# Fitting a nanobody to the helices of ribosomal protein L29

The nanobody in this study covered a helical surface of the 50S ribosomal protein L29 from Fusobacterium. Leucine, isoleucine and methionine side chains made much of that surface hydrophobic, with lysine, arginine and uncharged polar residues among them.

Target sequence: MTKLESTKKAICGQLGIKNREMVEEKLNSLAIDMLKRKNFLKKMNMTGKKNIEELSEKYTEITGRIIQKIKEINGIL

Starting nanobody: QLQLVESGGGLVQAGGSMRLSCAASRNIFPESKGWHRQAPGKQRELVAKIFFGEPDSADSVKGRFTISRDNTKNTVYLQMNSLKVEDTAVYYCAAEGGFKDGYYWGQGTQVTVSS

The predicted pose of the binder on its target:
Amino acid sequence: MTKLESTKKAICGQLGIKNREMVEEKLNSLAIDMLKRKNFLKKMNMTGKKNIEELSEKYTEITGRIIQKIKEINGIL
Amino acid sequence: QLQLVESGGGLVQAGGSMRLSCAASRNIFPESKGWHRQAPGKQRELVAKIFFGEPDSADSVKGRFTISRDNTKNTVYLQMNSLKVEDTAVYYCAAEGGFKDGYYWGQGTQVTVSS
Repeated sequence: MTKLESTKKAICGQLGIKNREMVEEKLNSLAIDMLKRKNFLKKMNMTGKKNIEELSEKYTEITGRIIQKIKEINGIL
Repeated sequence: QLQLVESGGGLVQAGGSMRLSCAASRNIFPESKGWHRQAPGKQRELVAKIFFGEPDSADSVKGRFTISRDNTKNTVYLQMNSLKVEDTAVYYCAAEGGFKDGYYWGQGTQVTVSS
């Protein structure tokens, strides 16, 4: 199972998504952002990096995108 | 390293209300943060969680317990209303920080509901 697929399965469990096909494109986009966010956090935990402020900014930005994408999936109808 | 500190537990009469707090030691936005509880002789169970700002609660407490977050203080709250004796348990704060081992747990806080 790819990292992307396992991430999408975890999201479905967390959000209680039963009919995954209805949101597959949005789910894929969300999972990509969650994986990117994990990578930024990993890099930030590598102490001594001179670009820590840039990484922190990107981490914050992508967190906001994830929150918005979850709202879209949950059907703010 | 992420550390979680619970506060707000104690003794309360049935029908009463109580608010638990869980403060994180770092300004890190976890994927999921929530509350579990364990009564004597029972398995630890999820009570409520926030997944990237989306709250949810277990059926057994839905309508009575509300989870919320104060982003300015890295703090998550559990508001418990209409408390029942069966809500008596040790309540644990938990966060999934995205690190290798997954979960961080607090030490727990006792909530005792007397009739």

Residues are numbered sequentially along each chain, without an antibody numbering scheme. All structures and changes in binding came from computational predictions of the interface, and none was measured. Each round made replacements in the binding loops (CDRs) of the incumbent, the best design up to that point.

## Round 1: E54V and F99S

Binder E54, in CDR2, lay against target I70 and hydrogen-bonded to target N74, while F99, in CDR3, had no consistent partner. With E54V and F99S, the design ranked lower and was dropped. It could not be placed reliably on the target. Losing the hydrogen bond may have mattered, but the two effects could not be separated.

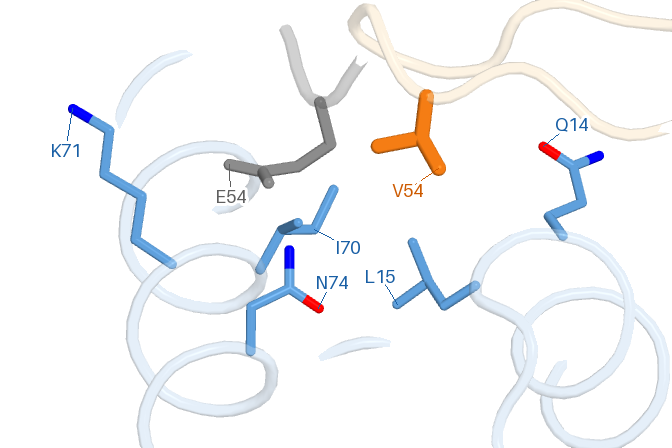
E54V is shown with the old side chain in gray, the new one in orange, and target Q14, L15, I70, K71 and N74 in blue. Each close-up shows one of several predicted models, with close polar atoms joined by dashes; the text follows the consensus of the predictions, so the two can differ.

## Round 2: F51H and F99K

F51H altered a CDR2 ring nestled among target Q14, L15, M34 and I70, and F99K altered the unengaged CDR3 position. The result was a far poorer predicted binder, with no dependable binding geometry. Histidine was plausibly too polar for this largely hydrophobic patch, although the lysine may have contributed.

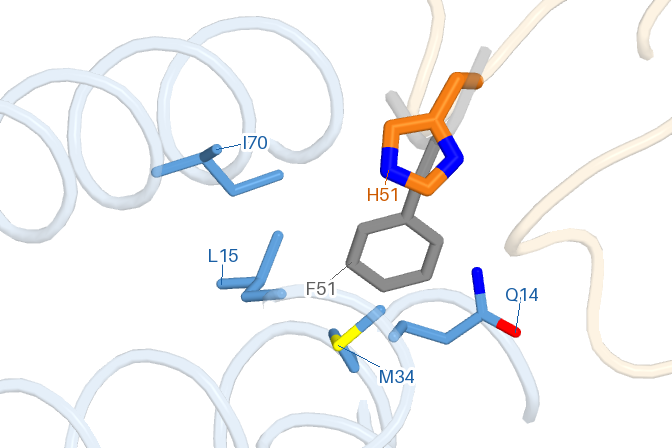
F51H is shown among target Q14, L15, M34 and I70.

## Round 3: F29R

In CDR1, F29 rested on target T63 and I67, and its backbone hydrogen-bonded to target R37 and Y59. F29R was predicted to be strongly deleterious, so the starting design remained the incumbent. No trustworthy complex emerged. Arginine probably covered the nonpolar surface poorly while bringing positive charge near target R37.

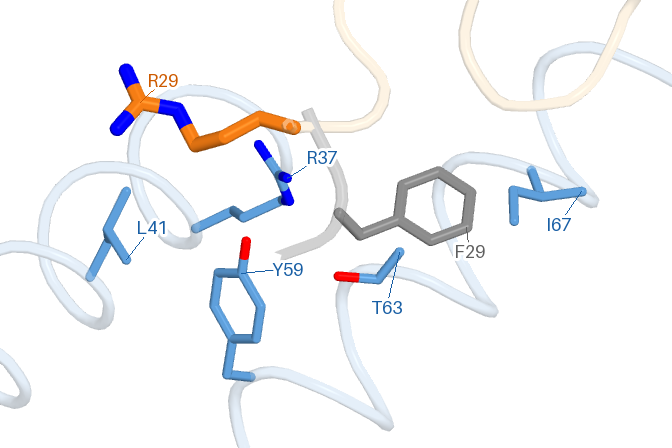
F29R is shown with target R37, L41, Y59, T63 and I67.

## Round 4: G53E and G97W

G53E and G97W gave side chains to two binder glycines. G53, in CDR2, had no stable contact, and G97, in CDR3, only grazed target L41. The variant ranked far higher and became the incumbent.

Binder E53 lay against target I67 and formed a salt bridge with target K71, and binder F52 now reached I67 too. W97 merely brushed target L41 and Y59. These contacts suggested that the charge pair mattered more, but the gain belonged to the two replacements together.

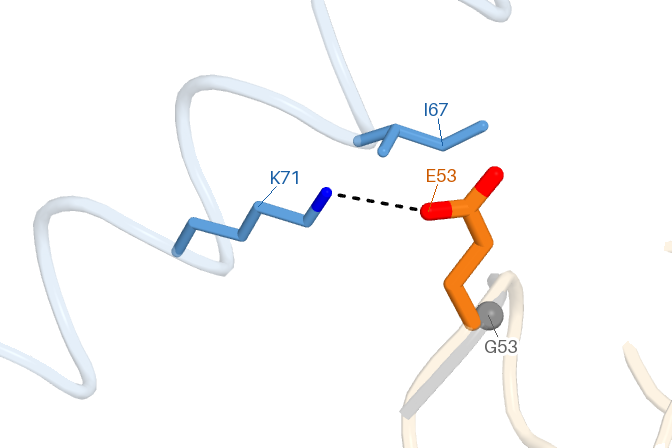
G53E is shown beside target I67 and K71.

## Round 5: F51L and D56Y

F51L changed the binder ring that met target Q14, L15, M34 and I70, while D56Y changed a CDR2 residue without a regular partner. This pair ranked far below the incumbent, and its position on the target was uncertain. Leucine is hydrophobic but may not have filled the space of a flat ring. Harm from the new tyrosine could not be excluded.

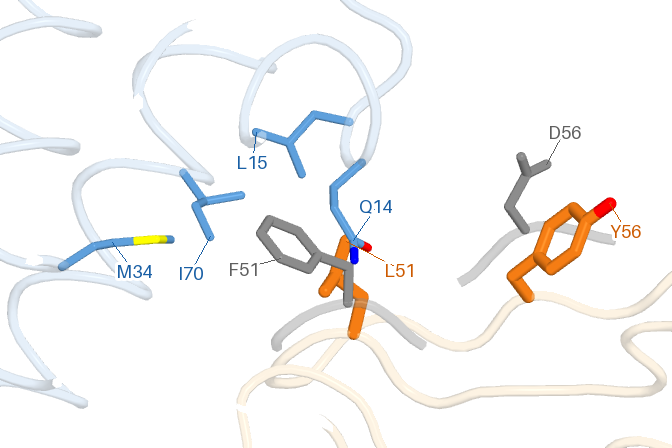
F51L and D56Y are shown with target Q14, L15, M34 and I70.

## Round 6: I28Y

In the incumbent's CDR1, I28 leaned on target L41 and Y59. I28Y gave a poorer predicted binder. The tyrosine kept only L41, and binder F99, which in the incumbent also touched L41, lost that contact.

Elsewhere, binder E31 gained a salt bridge to target R37, W97 settled on target L41, and the G98 backbone hydrogen-bonded to target K38. These gains apparently did not repay the poorer fit of a bulky ring.

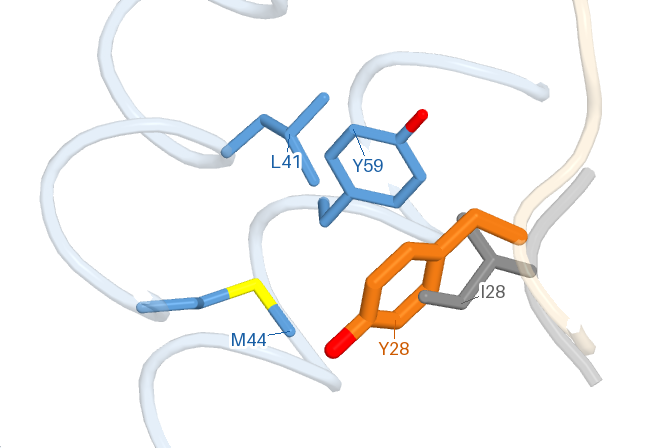
I28Y is shown near target L41, M44 and Y59.

## Round 7: P30V and G98D

Binder P30, in CDR1, and G98, in CDR3, lightly touched target R37 and K38, respectively. Together, P30V and G98D were predicted to be highly deleterious.

D98 formed a salt bridge with target K38, and V30 skimmed target R37 and Y59. Binder W97 gained packing against target L41, while F99 left it for target A10 and M34, and binder F51 lost M34. Replacing rigid proline and flexible glycine may have reshaped the loops at a cost greater than the salt bridge's worth.

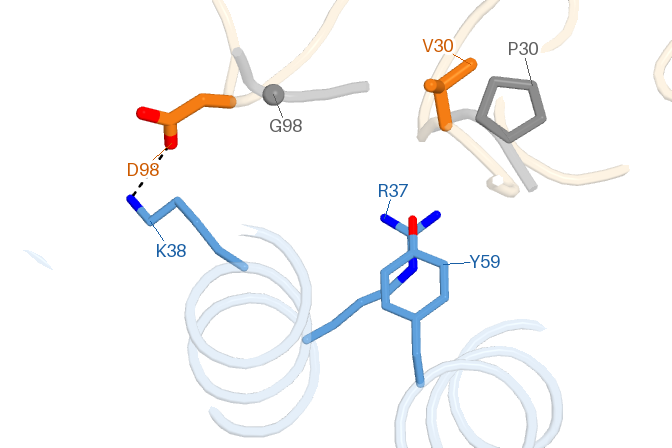
G98D and P30V are shown with target R37, K38 and Y59.

## Round 8: E31L

E31L replaced a CDR1 glutamate that lay against target M34. The design ranked far lower and had no reliably modelled complex. Although leucine might seem a natural partner for methionine, the glutamate's charge may have been useful so close to target R37.

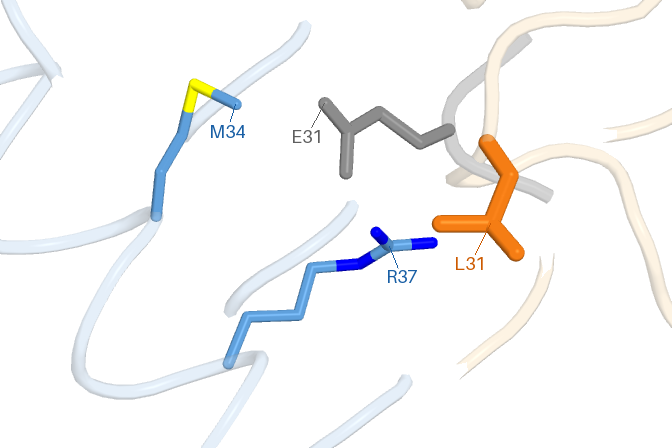
E31L, laid onto the earlier design's pose, is shown with target M34 and R37.

## Round 9: I28V

I28V trimmed one carbon from the binder side chain that spanned target L41 and Y59. It ranked lower than the incumbent. Valine retained only Y59, and binder F99 traded target L41 for A10, although binder E31 paired with target R37 and W97 rested on L41. Since larger and smaller residues each lost a partner, isoleucine seemed well shaped to reach both.

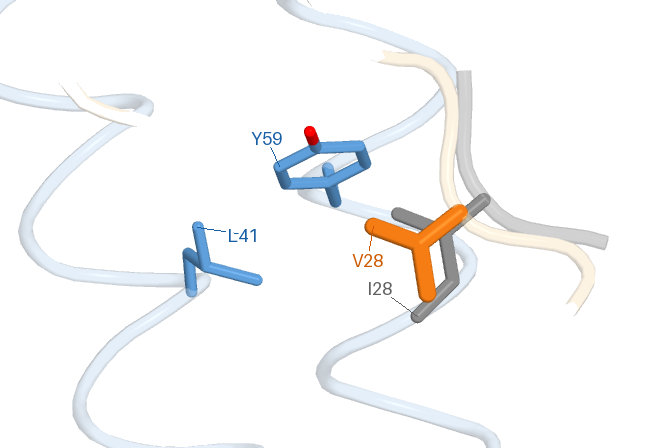
I28V is shown beside target L41 and Y59.

## Round 10: E54Y

Binder E54 now touched target L15 as well as I70 and still hydrogen-bonded to target N74. E54Y was predicted to be deleterious. The tyrosine contacted L15 alone, suggesting that the flexible glutamate was better able to lie along I70 and present a hydrogen-bond acceptor to N74.

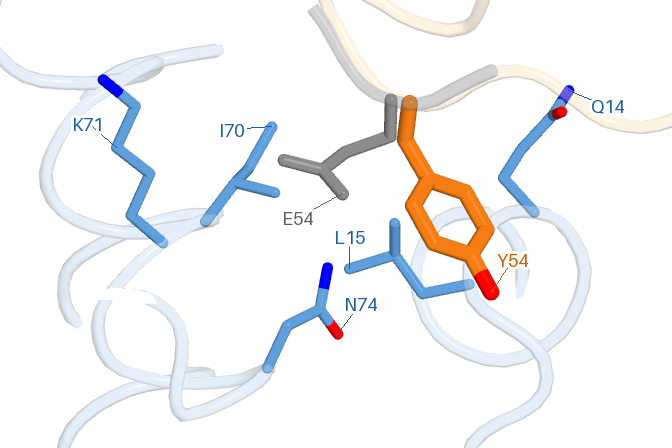
E54Y is shown with target Q14, L15, I70, K71 and N74.

## Round 11: E53V

E53V removed the binder glutamate that lay on target I67 and paired with target K71. A far poorer predicted binder resulted, with no convincing placement. Because W97 was still present, this supported a role for E53 itself, probably through a reach and charge that both valine and glycine lack.

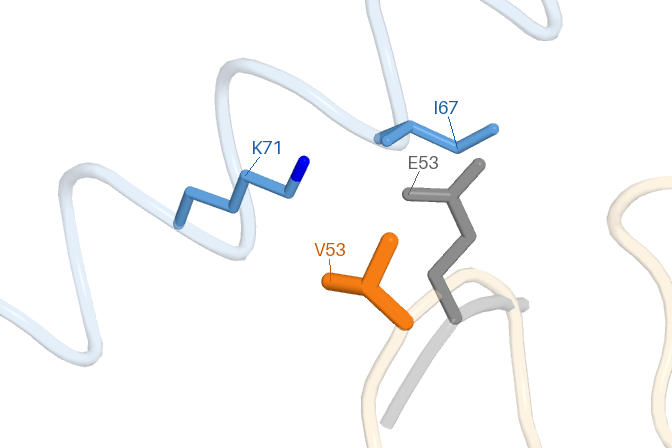
E53V, laid onto the earlier design's pose, is shown with target I67 and K71.

## Round 12: F51S

F51S, made alone, put a small polar group where the binder's ring had met target Q14, L15, M34 and I70. It ranked far lower, and no binding mode could be assigned with confidence. As the histidine and leucine variants had hinted, this patch appeared to need a large, nonpolar ring.

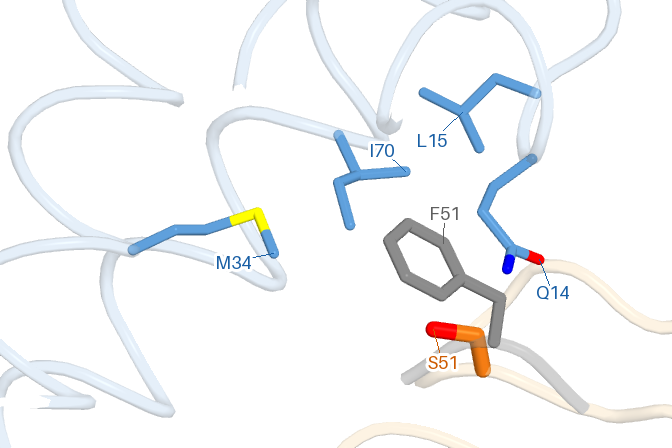
F51S, laid onto the earlier design's pose, is shown among target Q14, L15, M34 and I70.

## Round 13: P30A and F99Y

In the incumbent, P30 grazed target R37, and F99 lay against target L41 and N45. Combining P30A with F99Y produced a poorer predicted binder. A30 still grazed R37, while Y99 kept both partners and added target K42. The contacts did not explain the decline.

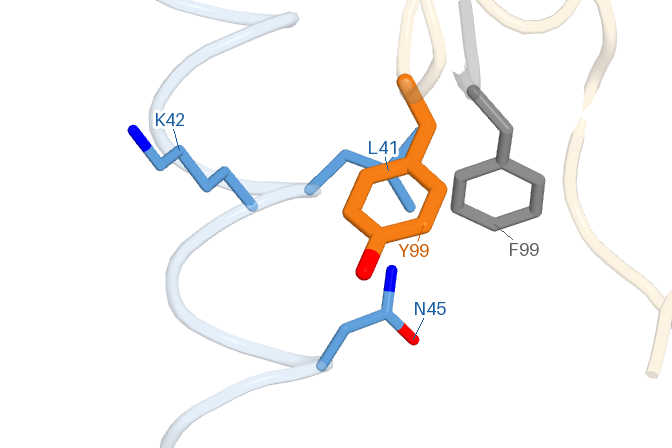
F99Y is shown with target L41, K42 and N45.

## Round 14: F52M

Binder F52, in CDR2, spread across target M34, R37, T63, I66, I67 and I70. F52M was predicted to be severely deleterious, leaving the round 4 design in place.

Methionine held only I66 and I70, and binder E53 lost its salt bridge to target K71. Binder E31, W97 and F99 shifted as in round 9. The broad ring probably both bridged the target's helices and helped position the neighboring glutamate.

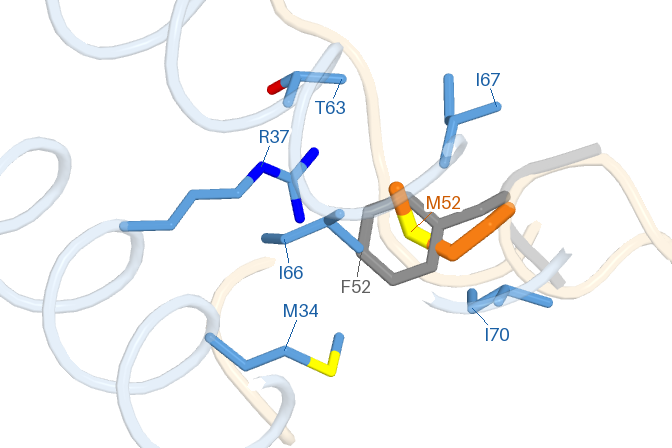
F52M is shown among target M34, R37, T63, I66, I67 and I70.

## Round 15: F99D

F99D exchanged the CDR3 ring resting on target L41 and N45 for a short acidic side chain. This replacement was predicted to be beneficial and joined G53E and G97W in the new incumbent. D99 stayed against L41 and hydrogen-bonded to N45, while binder W97 gained firmer contact with L41. A carboxylate likely suited the asparagine's amide better than a nonpolar ring had.

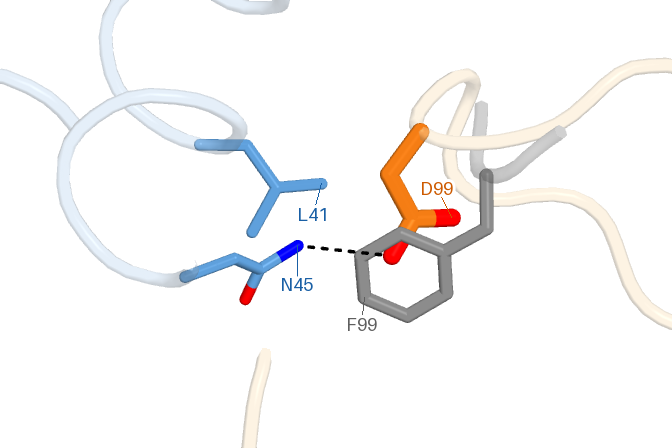
F99D is shown beside target L41 and N45.

## Round 16: E96T and G98L

E96T and G98L altered two lightly engaged CDR3 residues: E96 brushed target Q14, and G98 brushed target K38 and K42. The variant ranked far lower and was discarded.

T96 had no lasting contact, whereas L98 lay against target A10, I11, Q14 and M34. Binder D99 gained a salt bridge to target K38 but gave up L41 and N45. As in round 7, a side chain at position 98 may have displaced the loop, though neither round tested that alone.

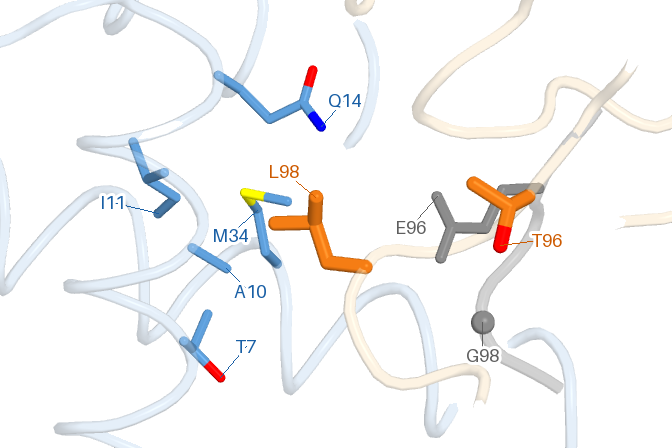
G98L and E96T are shown with target T7, A10, I11, Q14 and M34, with the old binder laid onto the new pose.

## The resulting design and the target's preferences

The best design carried G53E, G97W and F99D. It ranked far higher than the start, and its interface was predicted with confidence.

Final nanobody: QLQLVESGGGLVQAGGSMRLSCAASRNIFPESKGWHRQAPGKQRELVAKIFFEEPDSADSVKGRFTISRDNTKNTVYLQMNSLKVEDTAVYYCAAEWGDKDGYYWGQGTQVTVSS

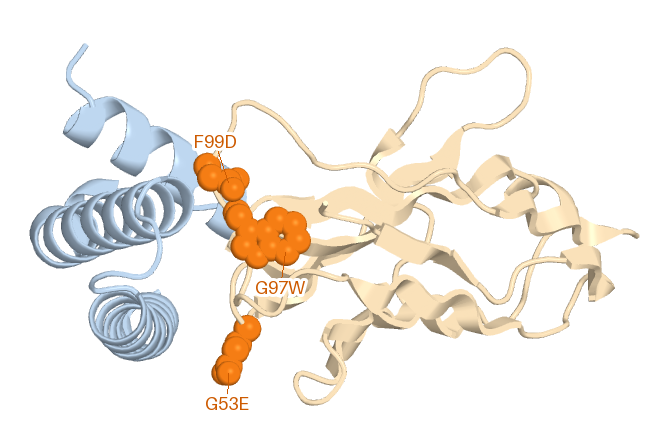
The whole final complex is shown with the target in pale blue, the binder in pale orange, and the side chains changed by G53E, G97W and F99D as orange spheres.

The predictions favored an aromatic core on the binder: F29 against target T63 and I67, F51 against target L15, M34 and I70, and F52 across the helices between them. Beside this core, binder I28 was sized to span target L41 and Y59. W97 also lay on L41, although its own contribution was never isolated.

Around the core, they favored acidic binder residues with specific partners: E53 for target K71, E54 for target N74, D99 for target N45, and E31 beside target M34 and R37.

They disfavored smaller or more polar residues in the core and uncharged substitutes for binder E31, E53 and E54. Paired replacements also argued, less directly, for keeping binder P30 and G98. On this surface, the predictions generally favored adding polar contacts that left the hydrophobic packing intact over gaining new contacts at its expense.